Mutating a minibinder against a Gemmatimonas NAD(P)-binding domain-containing protein

A lone lysine stood out in the largely uncharged site on this target, an NAD(P)-binding domain-containing protein from Gemmatimonas. All structures and binding outcomes here were predicted by computer, and none was measured.

Target sequence: MSSHTIAIIGAGNVGATLGRRFAEAGHRVIFGLRTPDDAKYAPLDGDRRSRDTIAGAAARADVVLLATPWKAAQDALAAAGDLAGKTLIDATNPIGPGMVLTHGTNDSGAEQVSRWSPGAHVVKAFNSVGVEVMANARFGTIDAPQHALLFLCGDDIASCDVVAQLAADLDFAPVRLGPLVRARVIEPAALLWITATSVLGTREFAFGLLHRAS

Starting binder, 94 residues: MSEYVDEVEITDSDGDKYTLELIADPDNAQKFIPTENDKYLALYYLDDDLGEEEKEKIKKKLEENGYDVVNITTSEINLGYLLKILFYKSEDKK

In silico complex, binder last:
Amino acid sequence: MSSHTIAIIGAGNVGATLGRRFAEAGHRVIFGLRTPDDAKYAPLDGDRRSRDTIAGAAARADVVLLATPWKAAQDALAAAGDLAGKTLIDATNPIGPGMVLTHGTNDSGAEQVSRWSPGAHVVKAFNSVGVEVMANARFGTIDAPQHALLFLCGDDIASCDVVAQLAADLDFAPVRLGPLVRARVIEPAALLWITATSVLGTREFAFGLLHRAS
Amino acid sequence: MSEYVDEVEITDSDGDKYTLELIADPDNAQKFIPTENDKYLALYYLDDDLGEEEKEKIKKKLEENGYDVVNITTSEINLGYLLKILFYKSEDKK
Repeated sequence: MSSHTIAIIGAGNVGATLGRRFAEAGHRVIFGLRTPDDAKYAPLDGDRRSRDTIAGAAARADVVLLATPWKAAQDALAAAGDLAGKTLIDATNPIGPGMVLTHGTNDSGAEQVSRWSPGAHVVKAFNSVGVEVMANARFGTIDAPQHALLFLCGDDIASCDVVAQLAADLDFAPVRLGPLVRARVIEPAALLWITATSVLGTREFAFGLLHRAS
Repeated sequence: MSEYVDEVEITDSDGDKYTLELIADPDNAQKFIPTENDKYLALYYLDDDLGEEEKEKIKKKLEENGYDVVNITTSEINLGYLLKILFYKSEDKK
């Protein structure tokens, strides 16, 4: 199994949960923070998990996970420095207050992240699953196990291979939708999921695949 | 039938300002009381949280327009915050 060094930019519930899960899977995790010495971040440390500045974490990593609110994404990428040649996972959701995409139809947030990070291999992933599912992507029963789907897309095949393996390491079933322009359909899927939490009254669900027996 | 009610300017916990269009949209409703047909749920997605003062501004704007507010909550979801506003039309006396 290939081990990666993963810089996580954004240490809210999503970033902290994915960081813990990646470290448990054997990857090295470095949280990139504006103020890495702030005592409030002490719980982020652990086996295979450490803290650094945003630039320091990004420099040491072969994979960078962007897990900030959308409004903070550009400044976070600027603080990360040169990401050329790195796998950059865009977990952000470009959703405005009216429950509409800020980038849609003829653009996507992931394509904007690519413009903000020249030479980075952007992969849209982890944006359409809730933090409870990130903590446990296994559904079904012991006799009929199921794995939450995780949609991803990107232009660099090798980087998509890496992210698909990272998703599988966290017990997701990765679904590769092709080039980065497919973020234009993956990002609305996150909005669908978020809206559905209110209708269904739970966050303990995910996209799954129903197969006919034949 | 969804209807435009009014708009309200709010400032999130990070200092960013939004103009929210308040819409009475029964198609987004959750059923909290099975016999009620006029329960409205407004949903908004924000990059940061709202304080109680800003939630009170939303409440007052809805009350000025003839609605009773049941609750206003924010919760972190998918790297942002889901603002949920549950309210009823005050003048529906049947």

That lysine, target K71, formed salt bridges with binder D12, D14, D16 and D48. Binder residues 43–47 ran past target P97 and its neighbours, while residues 76–79 lay between the target's N13–V14 and W193–T197 helical segments. Each mutant was built from, and compared with, the best binder so far, called the parent.

1. The binder bearing L79→S was predicted to engage the target far less tightly than the parent. From a binder loop, L79 had nestled against target V14, A67, T68 and A91, whereas the mutant could not be placed reliably. A small polar serine probably left this mostly nonpolar pocket unfilled.

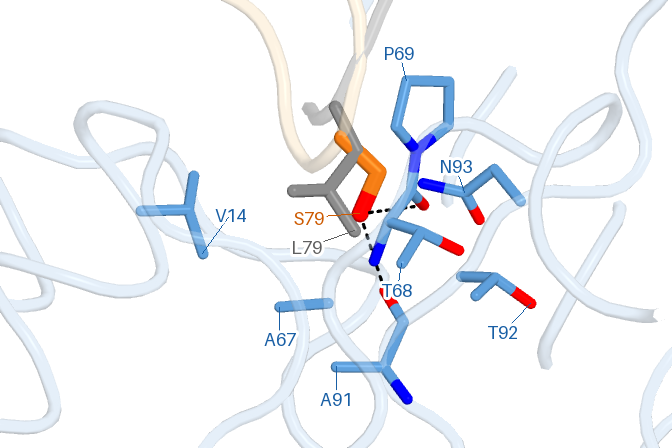
L79→S near target V14, A67, T68 and A91, with the old side chain gray, the new one orange and target residues blue. The close-ups each come from a single predicted structure, whose polar contacts are dashed; the text counts only contacts that most of the models share.

2. For D48→G, the computed result was roughly parity with the parent. This loop position gave up its salt bridge and only grazed target K71, while binder D47 gained a hydrogen bond to the K71 backbone. With other aspartates nearby, the charge seemed dispensable, and the parent was kept.

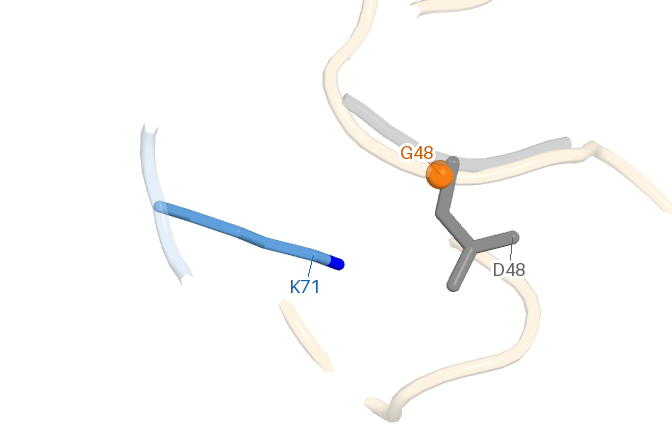
D48→G beside target K71.

3. I23→V was about binding-neutral in the prediction. Neither side chain made lasting contact with the target from this binder loop, so removing one carbon presumably mattered little. I23 stayed.

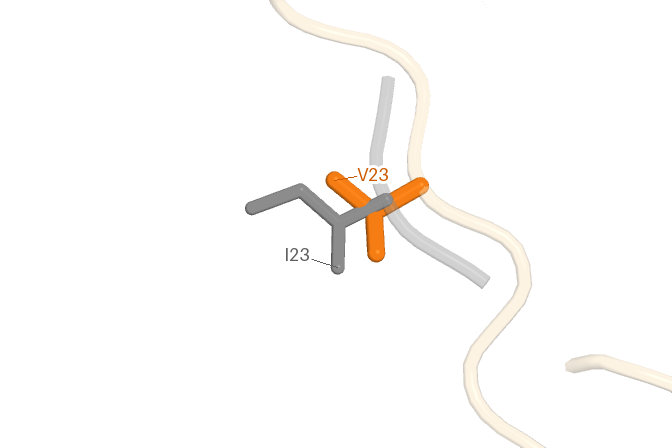
I23→V, with no target residue near enough to be drawn.

4. Predicted binding strength for D47→E was lower than for the parent. The loop aspartate had rested against target P69 and K71. Glutamate still touched K71 and hydrogen-bonded to the W70 and K71 backbone, but the P69 contact disappeared, as did that between binder L46 and target P97. The longer chain may have nudged the binder out of position despite keeping the charge.

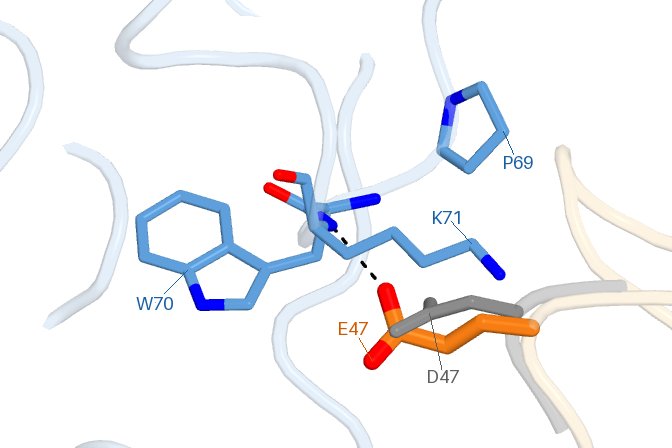
D47→E with target P69, W70 and K71.

5. The N78→Y form was modelled as gripping the target much less tightly. N78, in a binder loop, had hydrogen-bonded through its own backbone to target N93 and also bonded to the N127 and V129 backbone. Tyrosine traded these bonds for one to the A190 backbone and broader packing around N127–V129. Binder L79 picked up target T92, but L43, L46 and I77 each lost a contact, suggesting that the ring was too bulky for this polar niche.

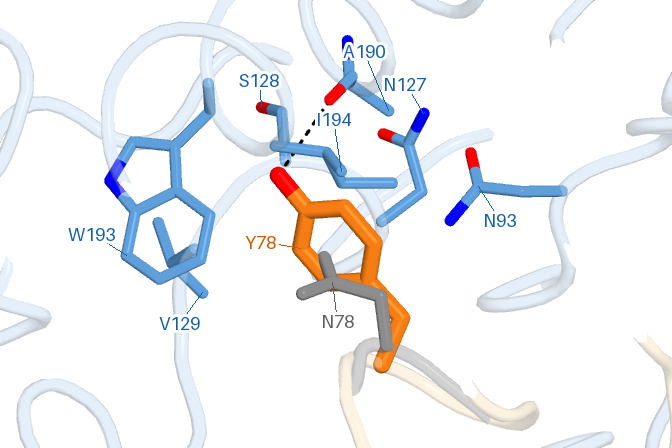
N78→Y among target N93, N127, S128, V129, A190, W193 and I194.

6. With E76→N, the predicted interaction suffered badly. From a binder strand, E76 had leaned on and hydrogen-bonded to target N13, while its backbone bonded to target R203. No dependable complex emerged for asparagine, which may have lacked the necessary reach, charge or both.

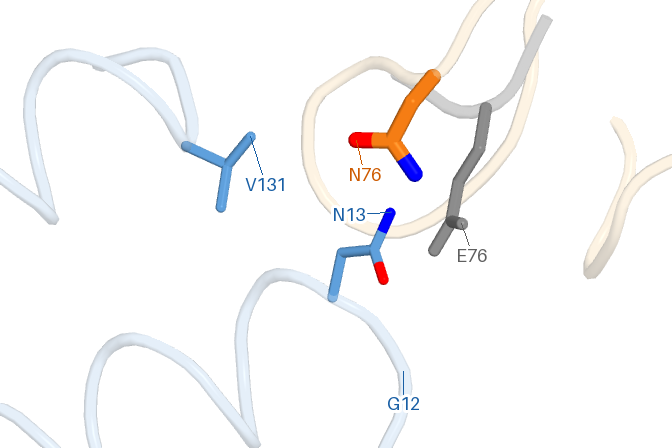
E76→N near target G12, N13 and V131.

7. The binder carrying D47→I was expected to hold the target far more weakly than the parent. Where aspartate had met target P69 and K71, isoleucine yielded no trustworthy binding arrangement. A branched hydrocarbon probably suited the charged surroundings poorly. Together with glutamate, it suggested a preference for a short acid.

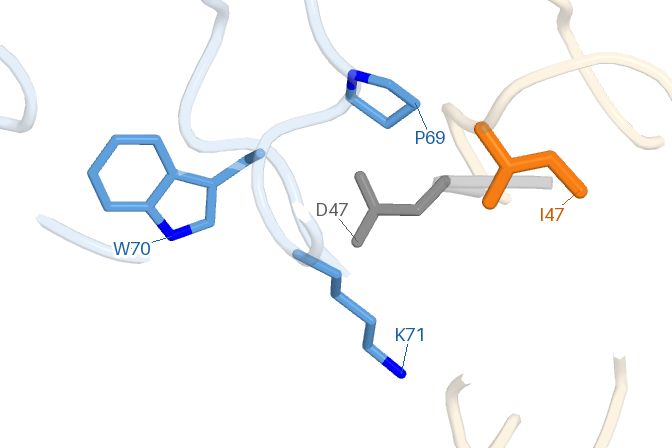
D47→I with target P69, W70 and K71.

8. For I77→V + N78→S, the prediction was a loss relative to the parent. Binder I77, on a strand, had touched target W193, I194, T197 and R203, but valine reached only I194. Serine bonded to N93 yet lacked asparagine's links to N127, V129, W193 and I194, and binder L43 and L46 also shed contacts. Both shorter side chains covered less of the target, though their separate costs remained unknown.

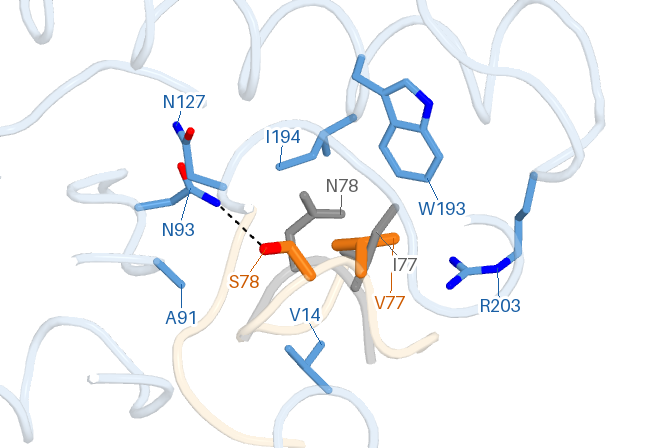
I77→V + N78→S amid target N93, N127, W193, I194 and R203.

9. Y44→K + Y45→Q was a large computed loss for binding. On a binder strand, Y44 had lain against target P97, while Y45 covered I95 and I194 and shared a backbone hydrogen bond with P97. The mutant's placement was too uncertain to interpret. Flexible polar chains were plausibly poor substitutes for rings on this nonpolar surface, but neither mutation could be singled out.

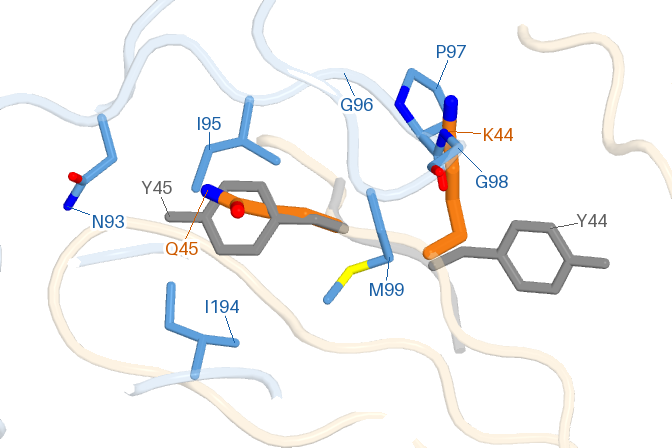
Y44→K + Y45→Q, overlaid on the parent's pose, near target I95, P97, M99 and I194.

10. Modelled binding strength for K31→N was higher than for the parent. The loop lysine had made no consistent target contact, whereas asparagine settled against target G98 and M99. The compact neutral side chain may have fitted this loop better, outweighing the loss of binder L46's contact with P97, I77's with R203 and N78's bond to V129. This mutant became the parent.

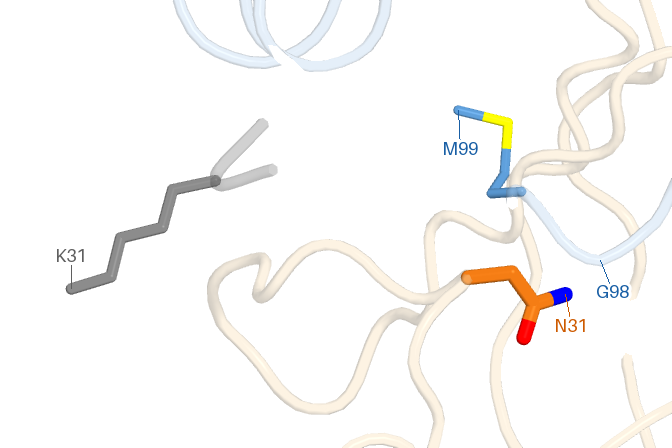
K31→N beside target G98 and M99, with the parent overlaid on the mutant's pose.

11. The D47→S + L79→H form gripped the target far less tightly in the model. Serine kept target K71 but not P69. Histidine exchanged T68 for T92 and hydrogen-bonded to the A67 and A91 backbone. Binder D16 and I77 gained contacts, but D12 lost its salt bridge to K71, and D14 and N78 lost some packing. Removing the acid, burying a polar ring or both could have been responsible.

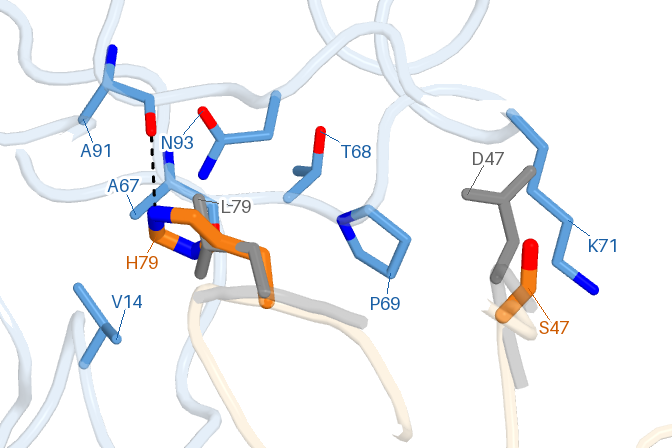
D47→S + L79→H with target V14, A67, T68, P69, K71 and A91.

12. The computed interaction suffered with L79→F. Phenylalanine retained target V14, A67 and A91 but missed T68, while binder I77 regained target R203. The penalty was smaller than with serine earlier, suggesting that nonpolar character helped but that a flat ring fitted less well than branched leucine.

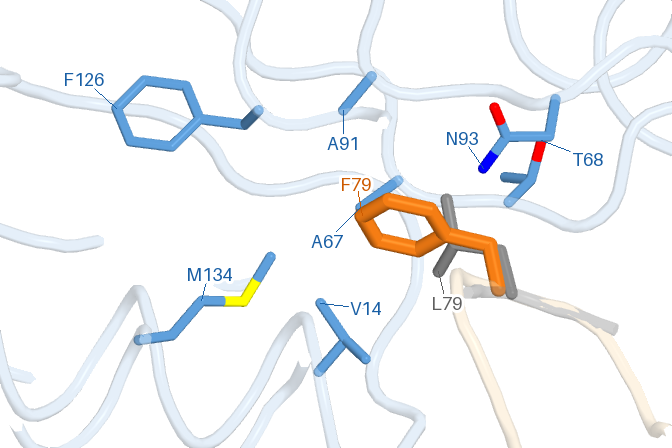
L79→F among target V14, A67, T68, A91, F126 and M134.

13. The binder bearing I77→K + L79→F was predicted to engage the target much less tightly than the parent. No credible placement replaced the contacts of I77 with target W193, I194 and T197, or those of L79 with its pocket. Since L79→F alone had cost less, lysine apparently added harm, perhaps by bringing a positive charge onto a nonpolar patch near target R203.

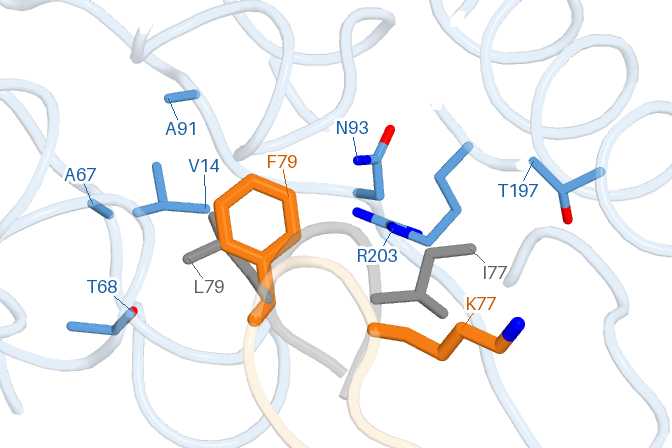
I77→K + L79→F near target V14, A67, A91, T197 and R203.

14. For N31→P, the computed result was a loss relative to the parent. Asparagine had touched target G98 and M99, but proline, like the original lysine, made no persistent contact. That supported a role for this small contact patch, although proline may also have constrained the binder loop. N31 was retained.

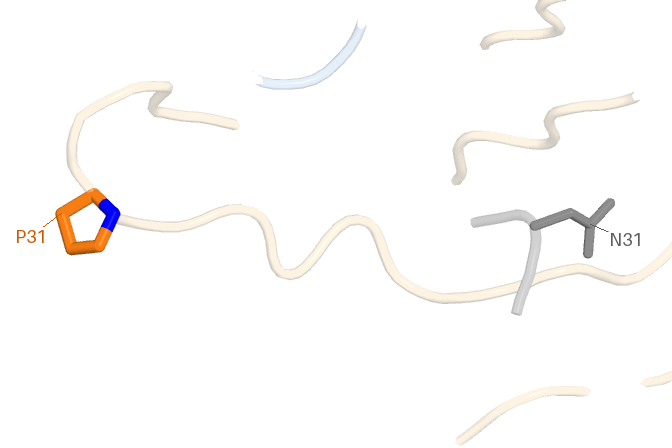
N31→P, with the parent overlaid on the mutant's pose and no target residue close enough to show.

15. Y18→L + Y45→W was a predicted gain for binding. On its binder strand, leucine only brushed target P97, where Y18 had rested. Tryptophan preserved tyrosine's contacts with target I95 and I194 and the backbone bond to P97. Binder I77 regained target R203, and Y44 left P97. The larger ring may have covered the nonpolar surface better, but the contacts gave no clear explanation and neither mutation was tested alone. Both were carried into the new parent.

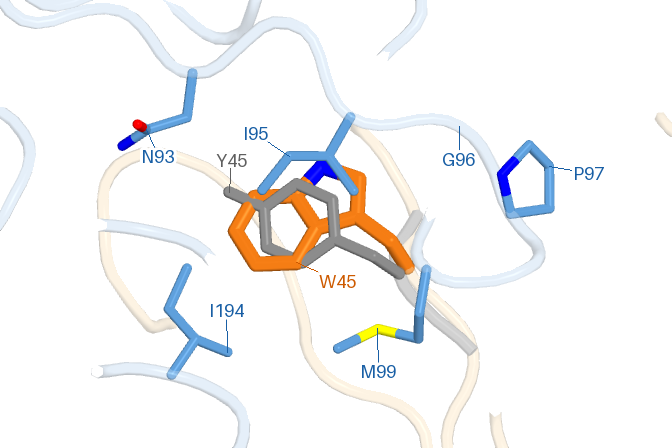
Y45→W among target N93, I95, G96, P97, M99 and I194.

16. Expected binding strength for L79→S was far lower than for this parent. Serine hydrogen-bonded to the target A67 backbone but surrendered leucine's packing against V14, A67, T68 and A91. Binder Q30 and N31 also lost their hold on target M99. As before, the pocket appeared to need nonpolar bulk, which a hydrogen bond did not replace.

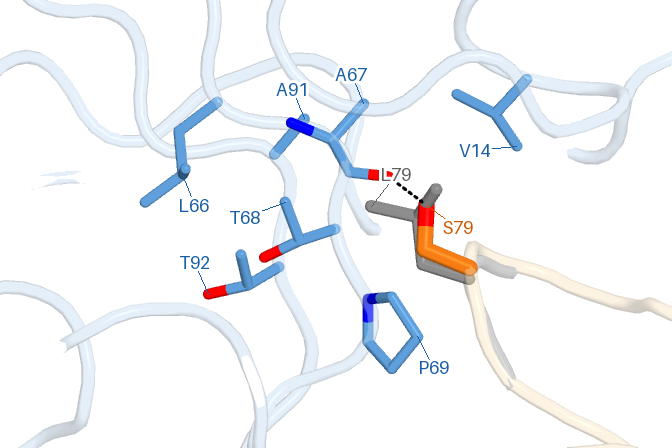
L79→S with target V14, L66, A67, T68, P69, A91 and T92.

The best binder carried Y18→L + K31→N + Y45→W. It was predicted to bind better than the starting design, with a confidently modelled interface.

Final binder: MSEYVDEVEITDSDGDKLTLELIADPDNAQNFIPTENDKYLALYWLDDDLGEEEKEKIKKKLEENGYDVVNITTSEINLGYLLKILFYKSEDKK

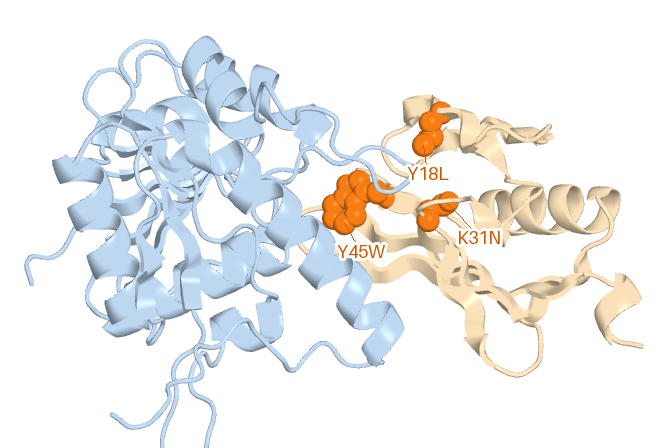
The whole final complex, with the target pale blue, the binder pale orange and side chains differing from the start shown as orange spheres.

The predictions favored a closely fitted core at binder positions 76–79: glutamate at 76 against target N13, isoleucine at 77 on the W193–T197 helix, asparagine at 78 near N93 and N127, and leucine at 79 in the pocket of V14, A67, T68 and A91. Around it, they favored a short acid at 47 beside target K71, asparagine at 31 against M99, and an aromatic at 45 over I95 and I194, with tryptophan doing best when paired with leucine at 18. Positions 23 and 48 tolerated the smaller residues tried.

The changes to avoid, by these predictions, were serine or a ring at 79, tyrosine at 78, lysine at 77, asparagine at 76, glutamate or isoleucine at 47, and proline at 31, as well as shortening 77 and 78 together or replacing the rings at both 44 and 45 with flexible polar chains. New hydrogen bonds repeatedly failed to compensate for a side chain that appeared to fit less well.